Scientist: The target is a DUF4174 domain-containing protein from Hyphomicrobiales. Its site spans helices and neighbouring loops and strands, and our binder is a nanobody.

Target sequence: MFQKYKWEKRLLISYFHNDEFYPIIIEEINRYFMQKSQETEERQLKHIAITRDDFDKNLIPIVNKDTFGLYLVGLDGTLKRYSKDLKLLESLLSVIDSMPMRKMGIKK

Starting nanobody: QLQLVESGGGLVQAGGSMRLSCAASGTIKNYIVGWHRQAPGKQRELVAKILLESTSYDDSVKGRFTISRDNTKNTVYLQMNSLKVEDTAVYYCAAPIPSESRPGYWGQGTQVTVSS

The two are predicted to dock like this:
Amino acid sequence: MFQKYKWEKRLLISYFHNDEFYPIIIEEINRYFMQKSQETEERQLKHIAITRDDFDKNLIPIVNKDTFGLYLVGLDGTLKRYSKDLKLLESLLSVIDSMPMRKMGIKK
Amino acid sequence: QLQLVESGGGLVQAGGSMRLSCAASGTIKNYIVGWHRQAPGKQRELVAKILLESTSYDDSVKGRFTISRDNTKNTVYLQMNSLKVEDTAVYYCAAPIPSESRPGYWGQGTQVTVSS
């Protein structure tokens, strides 16, 4: 599902229950990306929201089907951070800035 | 373990206002804090929720109820205006984390009675 982004984008994958709380969770994440649009674009960061239904159609080895939360995936396609709540948003940019590809000046 | 304490309920005339408080034993910043209510013989229903800067309301209370949060006091409020008799219920708060499908923490509840 996400192989096409390898070496193109870092991903923030939101995997949450598709229940009455889902819209407010996604709204907050979308608000973050809207408010931080320049910073996320500079870091090649893309948000992708998935639910349990995506596992019926796709192979998604980077995300544990039984573990909801936020998944931060690096340019190399590997998992860098996981969070069970939205706290990762507070440190997201600094975590990315600590990554080897970012430190080596690849960002521009 | 997070503990929740509701307060502010009581008796109020229809058309009146009331503010409920949900005080937490620790930080609730990254929790989804929701107010639920249960009238006699009815199922519990979610009426308002807040996560960070986002809020959402059930249609039955939209425009009359306002949920808000004070992070310095670890407290979430429900301001209820233009109260109706059908708002009579036990109100309680809960604060699940986003990765959970149901509340892991509940308040004790506070009775709100709206008289005509």

How do they meet?

Colleague: All the structures and binding effects here are computed, not measured. Numbering sequentially along each chain, CDR1 touches target Phe21, Ile25, Asp85, Lys87 and Glu90. CDR2 lies mainly along target Glu20 to Arg31, and CDR3 reaches target residues including Phe16, Phe68 and Lys84. Each step is compared with the incumbent, the best design so far.

Scientist: Does I32L improve binding to the target?

Colleague: No, predicted binding is far worse. Ile32 in CDR1 rests against target Phe21 and Ile25. Its branching may matter for the fit, but the leucine variant cannot be placed reliably, so the cause is uncertain.

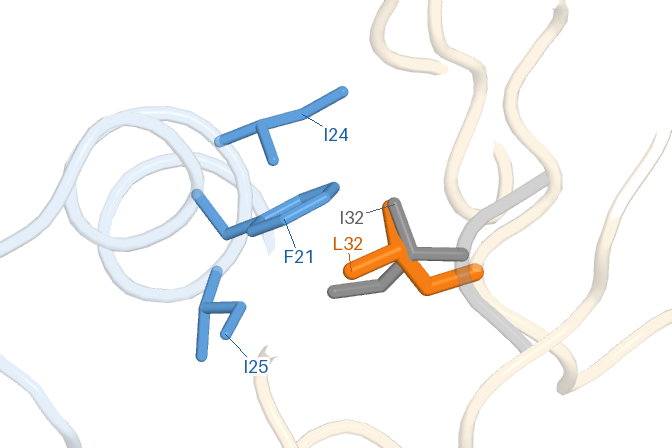
I32L beside target Phe21, Ile24 and Ile25, with the old side chain gray, the new one orange and target residues blue. Dashes in these pictures mark polar contacts in a single prediction; a bond that most other predictions lack is treated as absent in the text.

Scientist: Consider S54R. Does it raise, lower or preserve binding?

Colleague: It lowers predicted binding. Ser54 in CDR2 nestles against target Ile24 and Glu27 and hydrogen-bonds to Glu28 and Arg31. Arginine pairs with Glu28 and reaches target Tyr32 and Gln35, but brings positive charge near Arg31. The pose shifts, and binder Ile32 and Leu46 leave target Phe21. Bulk and repulsion probably both contribute.

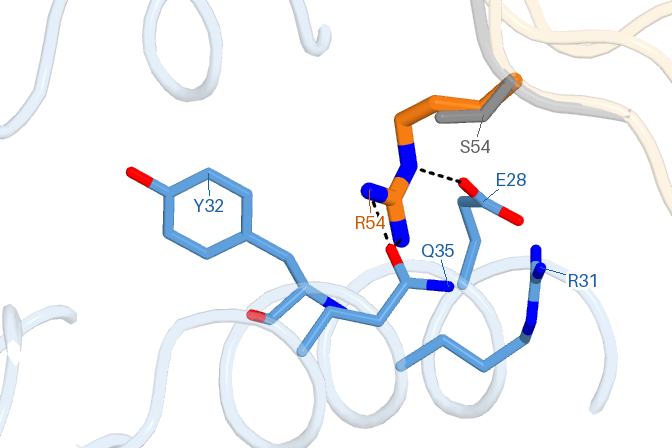
S54R near target Glu28, Arg31, Tyr32 and Gln35, with the old binder laid onto the new pose.

Scientist: What happens to affinity when E53R is introduced?

Colleague: Predicted affinity falls. Glu53 in CDR2 forms a salt bridge with target Arg31. Arginine keeps the backbone hydrogen bond to target Glu28 and adds a bond to Gln35, but facing Arg31 with a like charge apparently costs more.

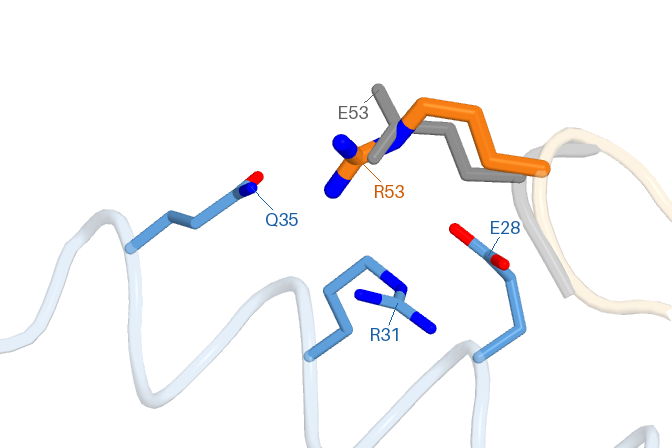
E53R beside target Glu28, Arg31 and Gln35.

Scientist: Assume I50T is introduced. Is binding predicted to drop?

Colleague: No, it's predicted to stay level. Either side chain at this CDR2 position only grazes target Ile24, so there seems little to lose. The incumbent keeps isoleucine.

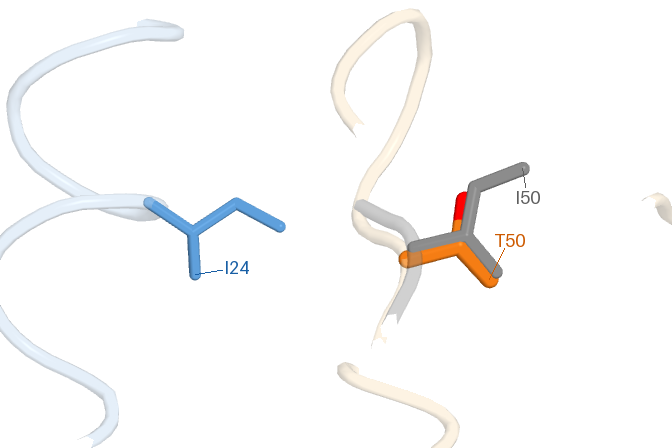
I50T near target Ile24.

Scientist: Does the E53Q variant bind less or more avidly than the incumbent?

Colleague: About equally, by prediction, so it isn't adopted. Glutamine gives up the salt bridge but still lies against target Arg31, keeps the backbone bond to Glu28 and hydrogen-bonds to Gln35. The negative charge seems dispensable when a polar side chain of similar length stands in.

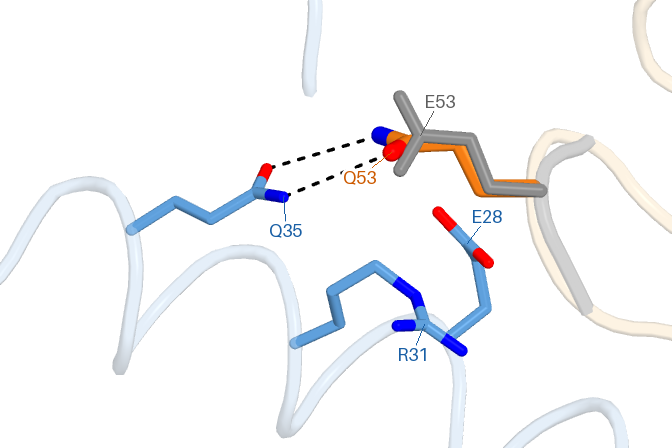
E53Q beside target Glu28, Arg31 and Gln35.

Scientist: Categorise E53D: affinity-enhancing, affinity-reducing or affinity-neutral.

Colleague: Affinity-reducing, as modelled. Aspartate is one carbon shorter, loses the salt bridge to target Arg31 and holds its charge near target Glu28. Taken with glutamine, this suggests that reach and avoiding repulsion matter more than simply having an acid.

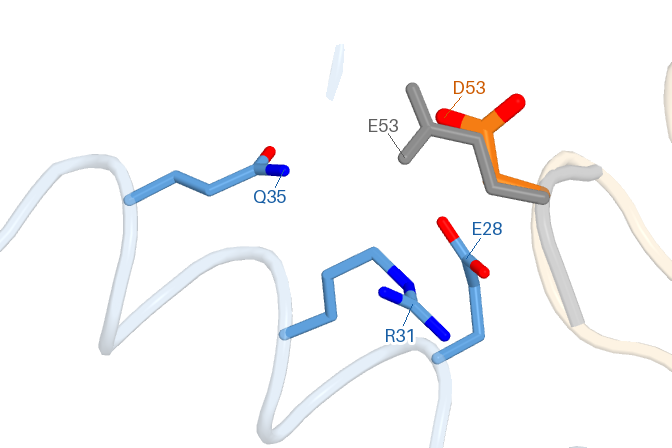
E53D beside target Glu28, Arg31 and Gln35.

Scientist: Does N30Y improve binding?

Colleague: Yes, predicted binding improves, and the replacement is carried forward. Asn30 in CDR1 touches target Asp85 and Lys87. Tyrosine keeps both, extends over target Leu86 and Glu90, and hydrogen-bonds to Glu90. The ring probably helps by covering more surface while its hydroxyl finds a polar partner. Binder Glu53 also gains a hydrogen bond to target Gln35.

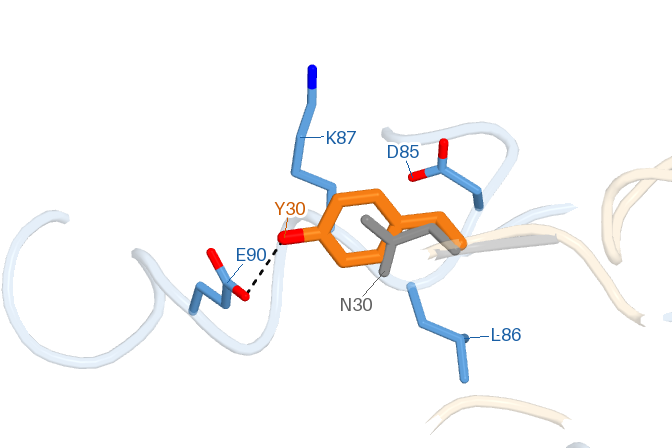
N30Y with target Asp85, Leu86, Lys87 and Glu90.

Scientist: Consider I50F. Does it raise, lower or preserve binding?

Colleague: It preserves predicted binding and isn't kept. Phenylalanine, like isoleucine, merely brushes target Ile24. With both a small polar residue and an aromatic one tolerated, this position looks peripheral.

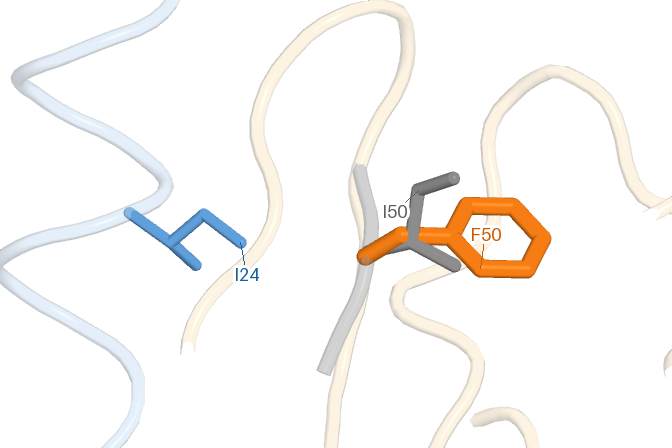
I50F near target Ile24.

Scientist: What happens to affinity with S54N?

Colleague: Computed affinity falls sharply. Asparagine still hydrogen-bonds to target Glu28 and Arg31, but loses serine's backbone bond to Glu28 and its contact with Glu27. Binder Glu53 also loses its bond to target Gln35. In this pose, a larger residue may keep the loop from settling against the helix.

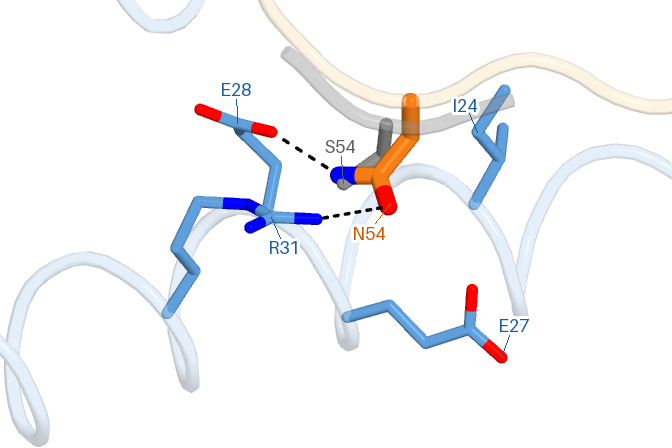
S54N with target Ile24, Glu27, Glu28 and Arg31.

Scientist: Assume I97S is introduced. Is binding predicted to drop?

Colleague: Yes, it's predicted to drop. Ile97 in CDR3 leans on target Lys84. Serine adds a hydrogen bond to that residue's backbone and touches target Asp85, but the pose moves, and binder Lys29 and Tyr30 lose their polar links to target Glu90. A larger nonpolar side chain may seat the loop better.

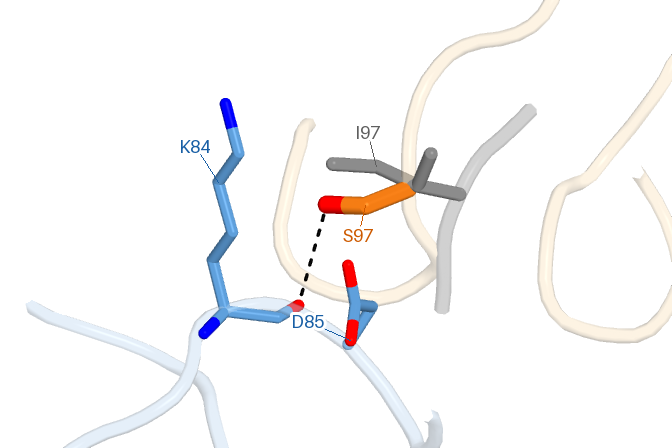
I97S beside target Lys84 and Asp85.

Scientist: Does the L51V variant bind less or more avidly than the incumbent?

Colleague: Far less avidly, by prediction. Leu51 in CDR2 spans target Ile24, Ile25 and Leu86, a hydrophobic patch. Valine touches Ile24 and Glu28 but misses Ile25 and Leu86, and binder Pro98 also loses Ile25. Valine seems too short to fill this space.

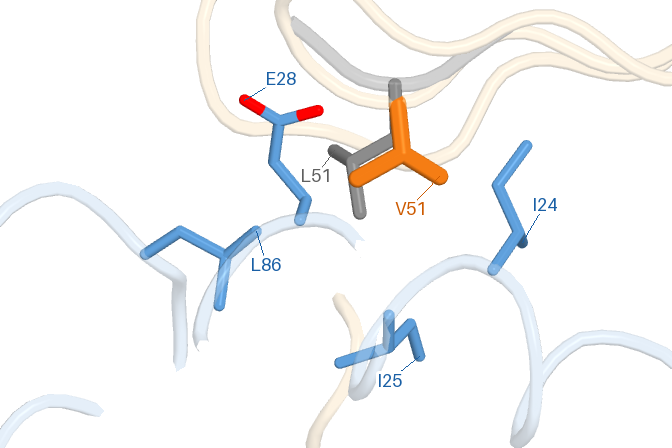
L51V with target Ile24, Ile25, Glu28 and Leu86.

Scientist: Categorise Y30E: enhancing, reducing or neutral for affinity.

Colleague: Strongly reducing, as computed. Binder Tyr30 covers target Asp85, Leu86, Lys87 and Glu90, whereas glutamate yields no trustworthy arrangement to inspect. Losing the ring and putting an acid near Asp85 and Glu90 are plausible causes.

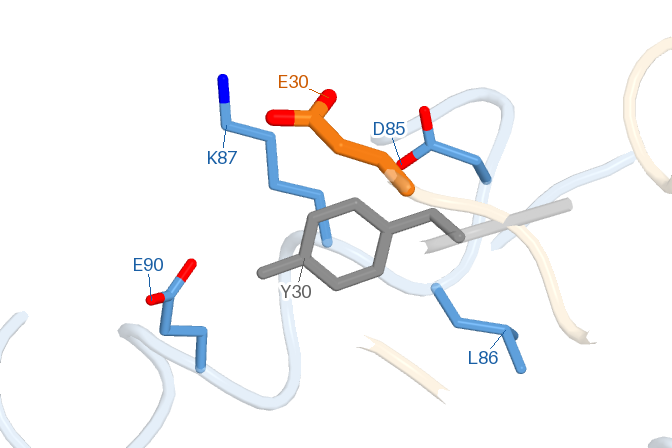
Y30E with target Asp85, Leu86, Lys87 and Glu90.

Scientist: Does P96K improve binding?

Colleague: Yes, it's predicted to, and this variant becomes the incumbent. Pro96 in CDR3 touches target Phe21, while lysine has no lasting target contact. The binder resettles: its Tyr30 trades a hydrogen bond with target Glu90 for one with Glu28, its Lys49 gains a salt bridge to target Glu20, and its Lys29 loses one to Glu90. The benefit seems indirect, perhaps from relaxing proline's backbone constraint.

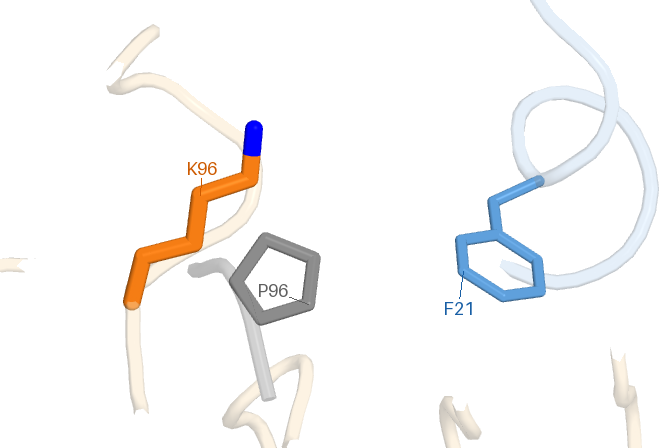
P96K near target Phe21.

Scientist: Consider S54T. Does it raise, lower or preserve binding?

Colleague: It preserves modelled binding, and serine stays. In the shifted pose, binder Ser54 lies against target Phe21 and Ile24 without its earlier hydrogen bonds. Threonine makes the same contacts, so an extra methyl apparently fits. The larger replacements started from a different pose and aren't directly comparable.

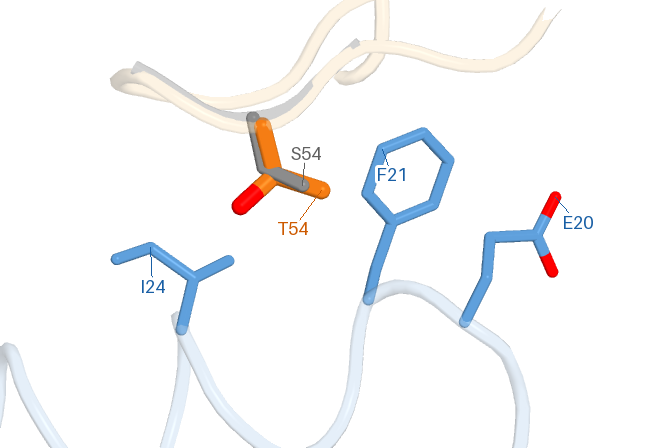
S54T with target Glu20, Phe21 and Ile24.

Scientist: What happens to affinity when I97L is introduced?

Colleague: Predicted affinity rises, and the replacement is kept. Both side chains touch target Lys84 and Asp85, so the contacts alone don't explain the gain. Leucine's shape may better match the hydrocarbon stem of Lys84, which would also fit serine's poorer showing.

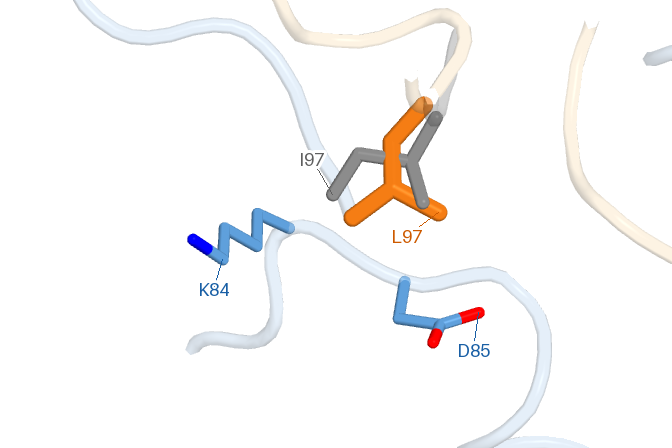
I97L beside target Lys84 and Asp85.

Scientist: Assume S99E is introduced. Is binding predicted to drop?

Colleague: Yes, a drop is predicted. Ser99 in CDR3 touches target Phe68 and Lys84 and hydrogen-bonds to the Lys84 backbone. Glutamate keeps Phe68 but turns toward target Phe16 and His17, bonding to the His17 backbone instead. Binder Pro98 loses Phe16, and binder Glu53 approaches the like-charged target Glu28. The new bond apparently doesn't repay these costs.

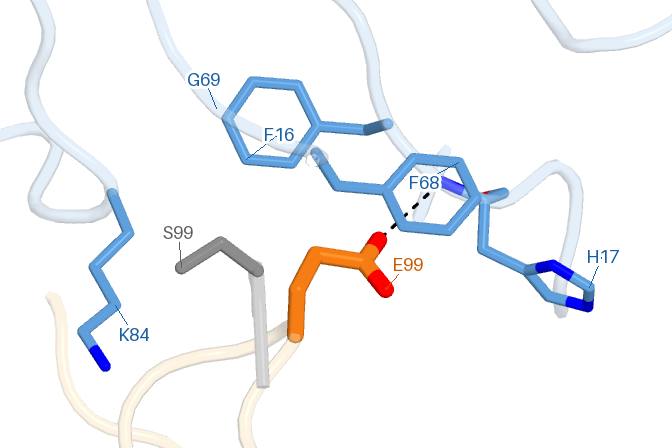
S99E with target Phe16, His17, Phe68, Gly69 and Lys84.

Scientist: Which design is best overall?

Colleague: N30Y+P96K+I97L, which has a confidently modelled interface and is predicted to bind far better than the start.

Final sequence: QLQLVESGGGLVQAGGSMRLSCAASGTIKYYIVGWHRQAPGKQRELVAKILLESTSYDDSVKGRFTISRDNTKNTVYLQMNSLKVEDTAVYYCAAKLPSESRPGYWGQGTQVTVSS

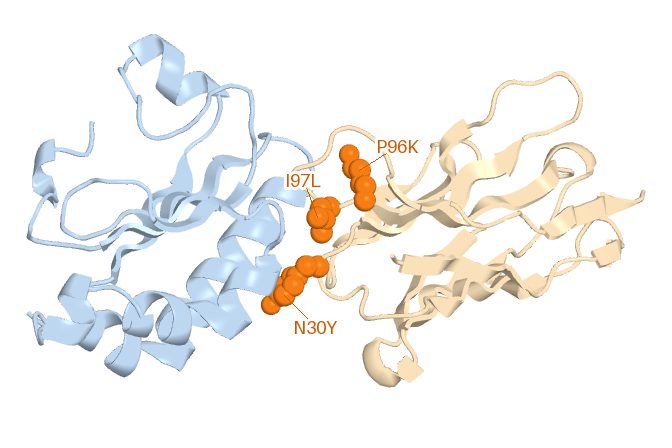
The whole final complex, with the target pale blue, the binder pale orange and the side chains of N30Y+P96K+I97L as orange spheres.

Scientist: What does this target want from a binder?

Colleague: The predictions favor a closely fitted hydrophobic centre, with binder Ile32 on target Phe21 and binder Leu51 across target Phe21, Ile24 and Ile25. Around it they favor tyrosine at binder position 30, covering target Leu86 and Lys87 and bonding to Glu28, plus leucine at 97 and serine at 99 against target Lys84. Lysine is preferred to proline at 96, seemingly through the pose. Binder Lys49 and Glu53 supply salt bridges to target Glu20 and Arg31, though glutamine also serves at 53 in the earlier pose. Position 54 does best small, while 50 is tolerant.

They disfavor arginine or aspartate at binder position 53, arginine or asparagine at 54, glutamate at 30 or 99, and serine at 97. In the hydrophobic centre, even replacements as conservative as I32L and L51V carry large predicted losses.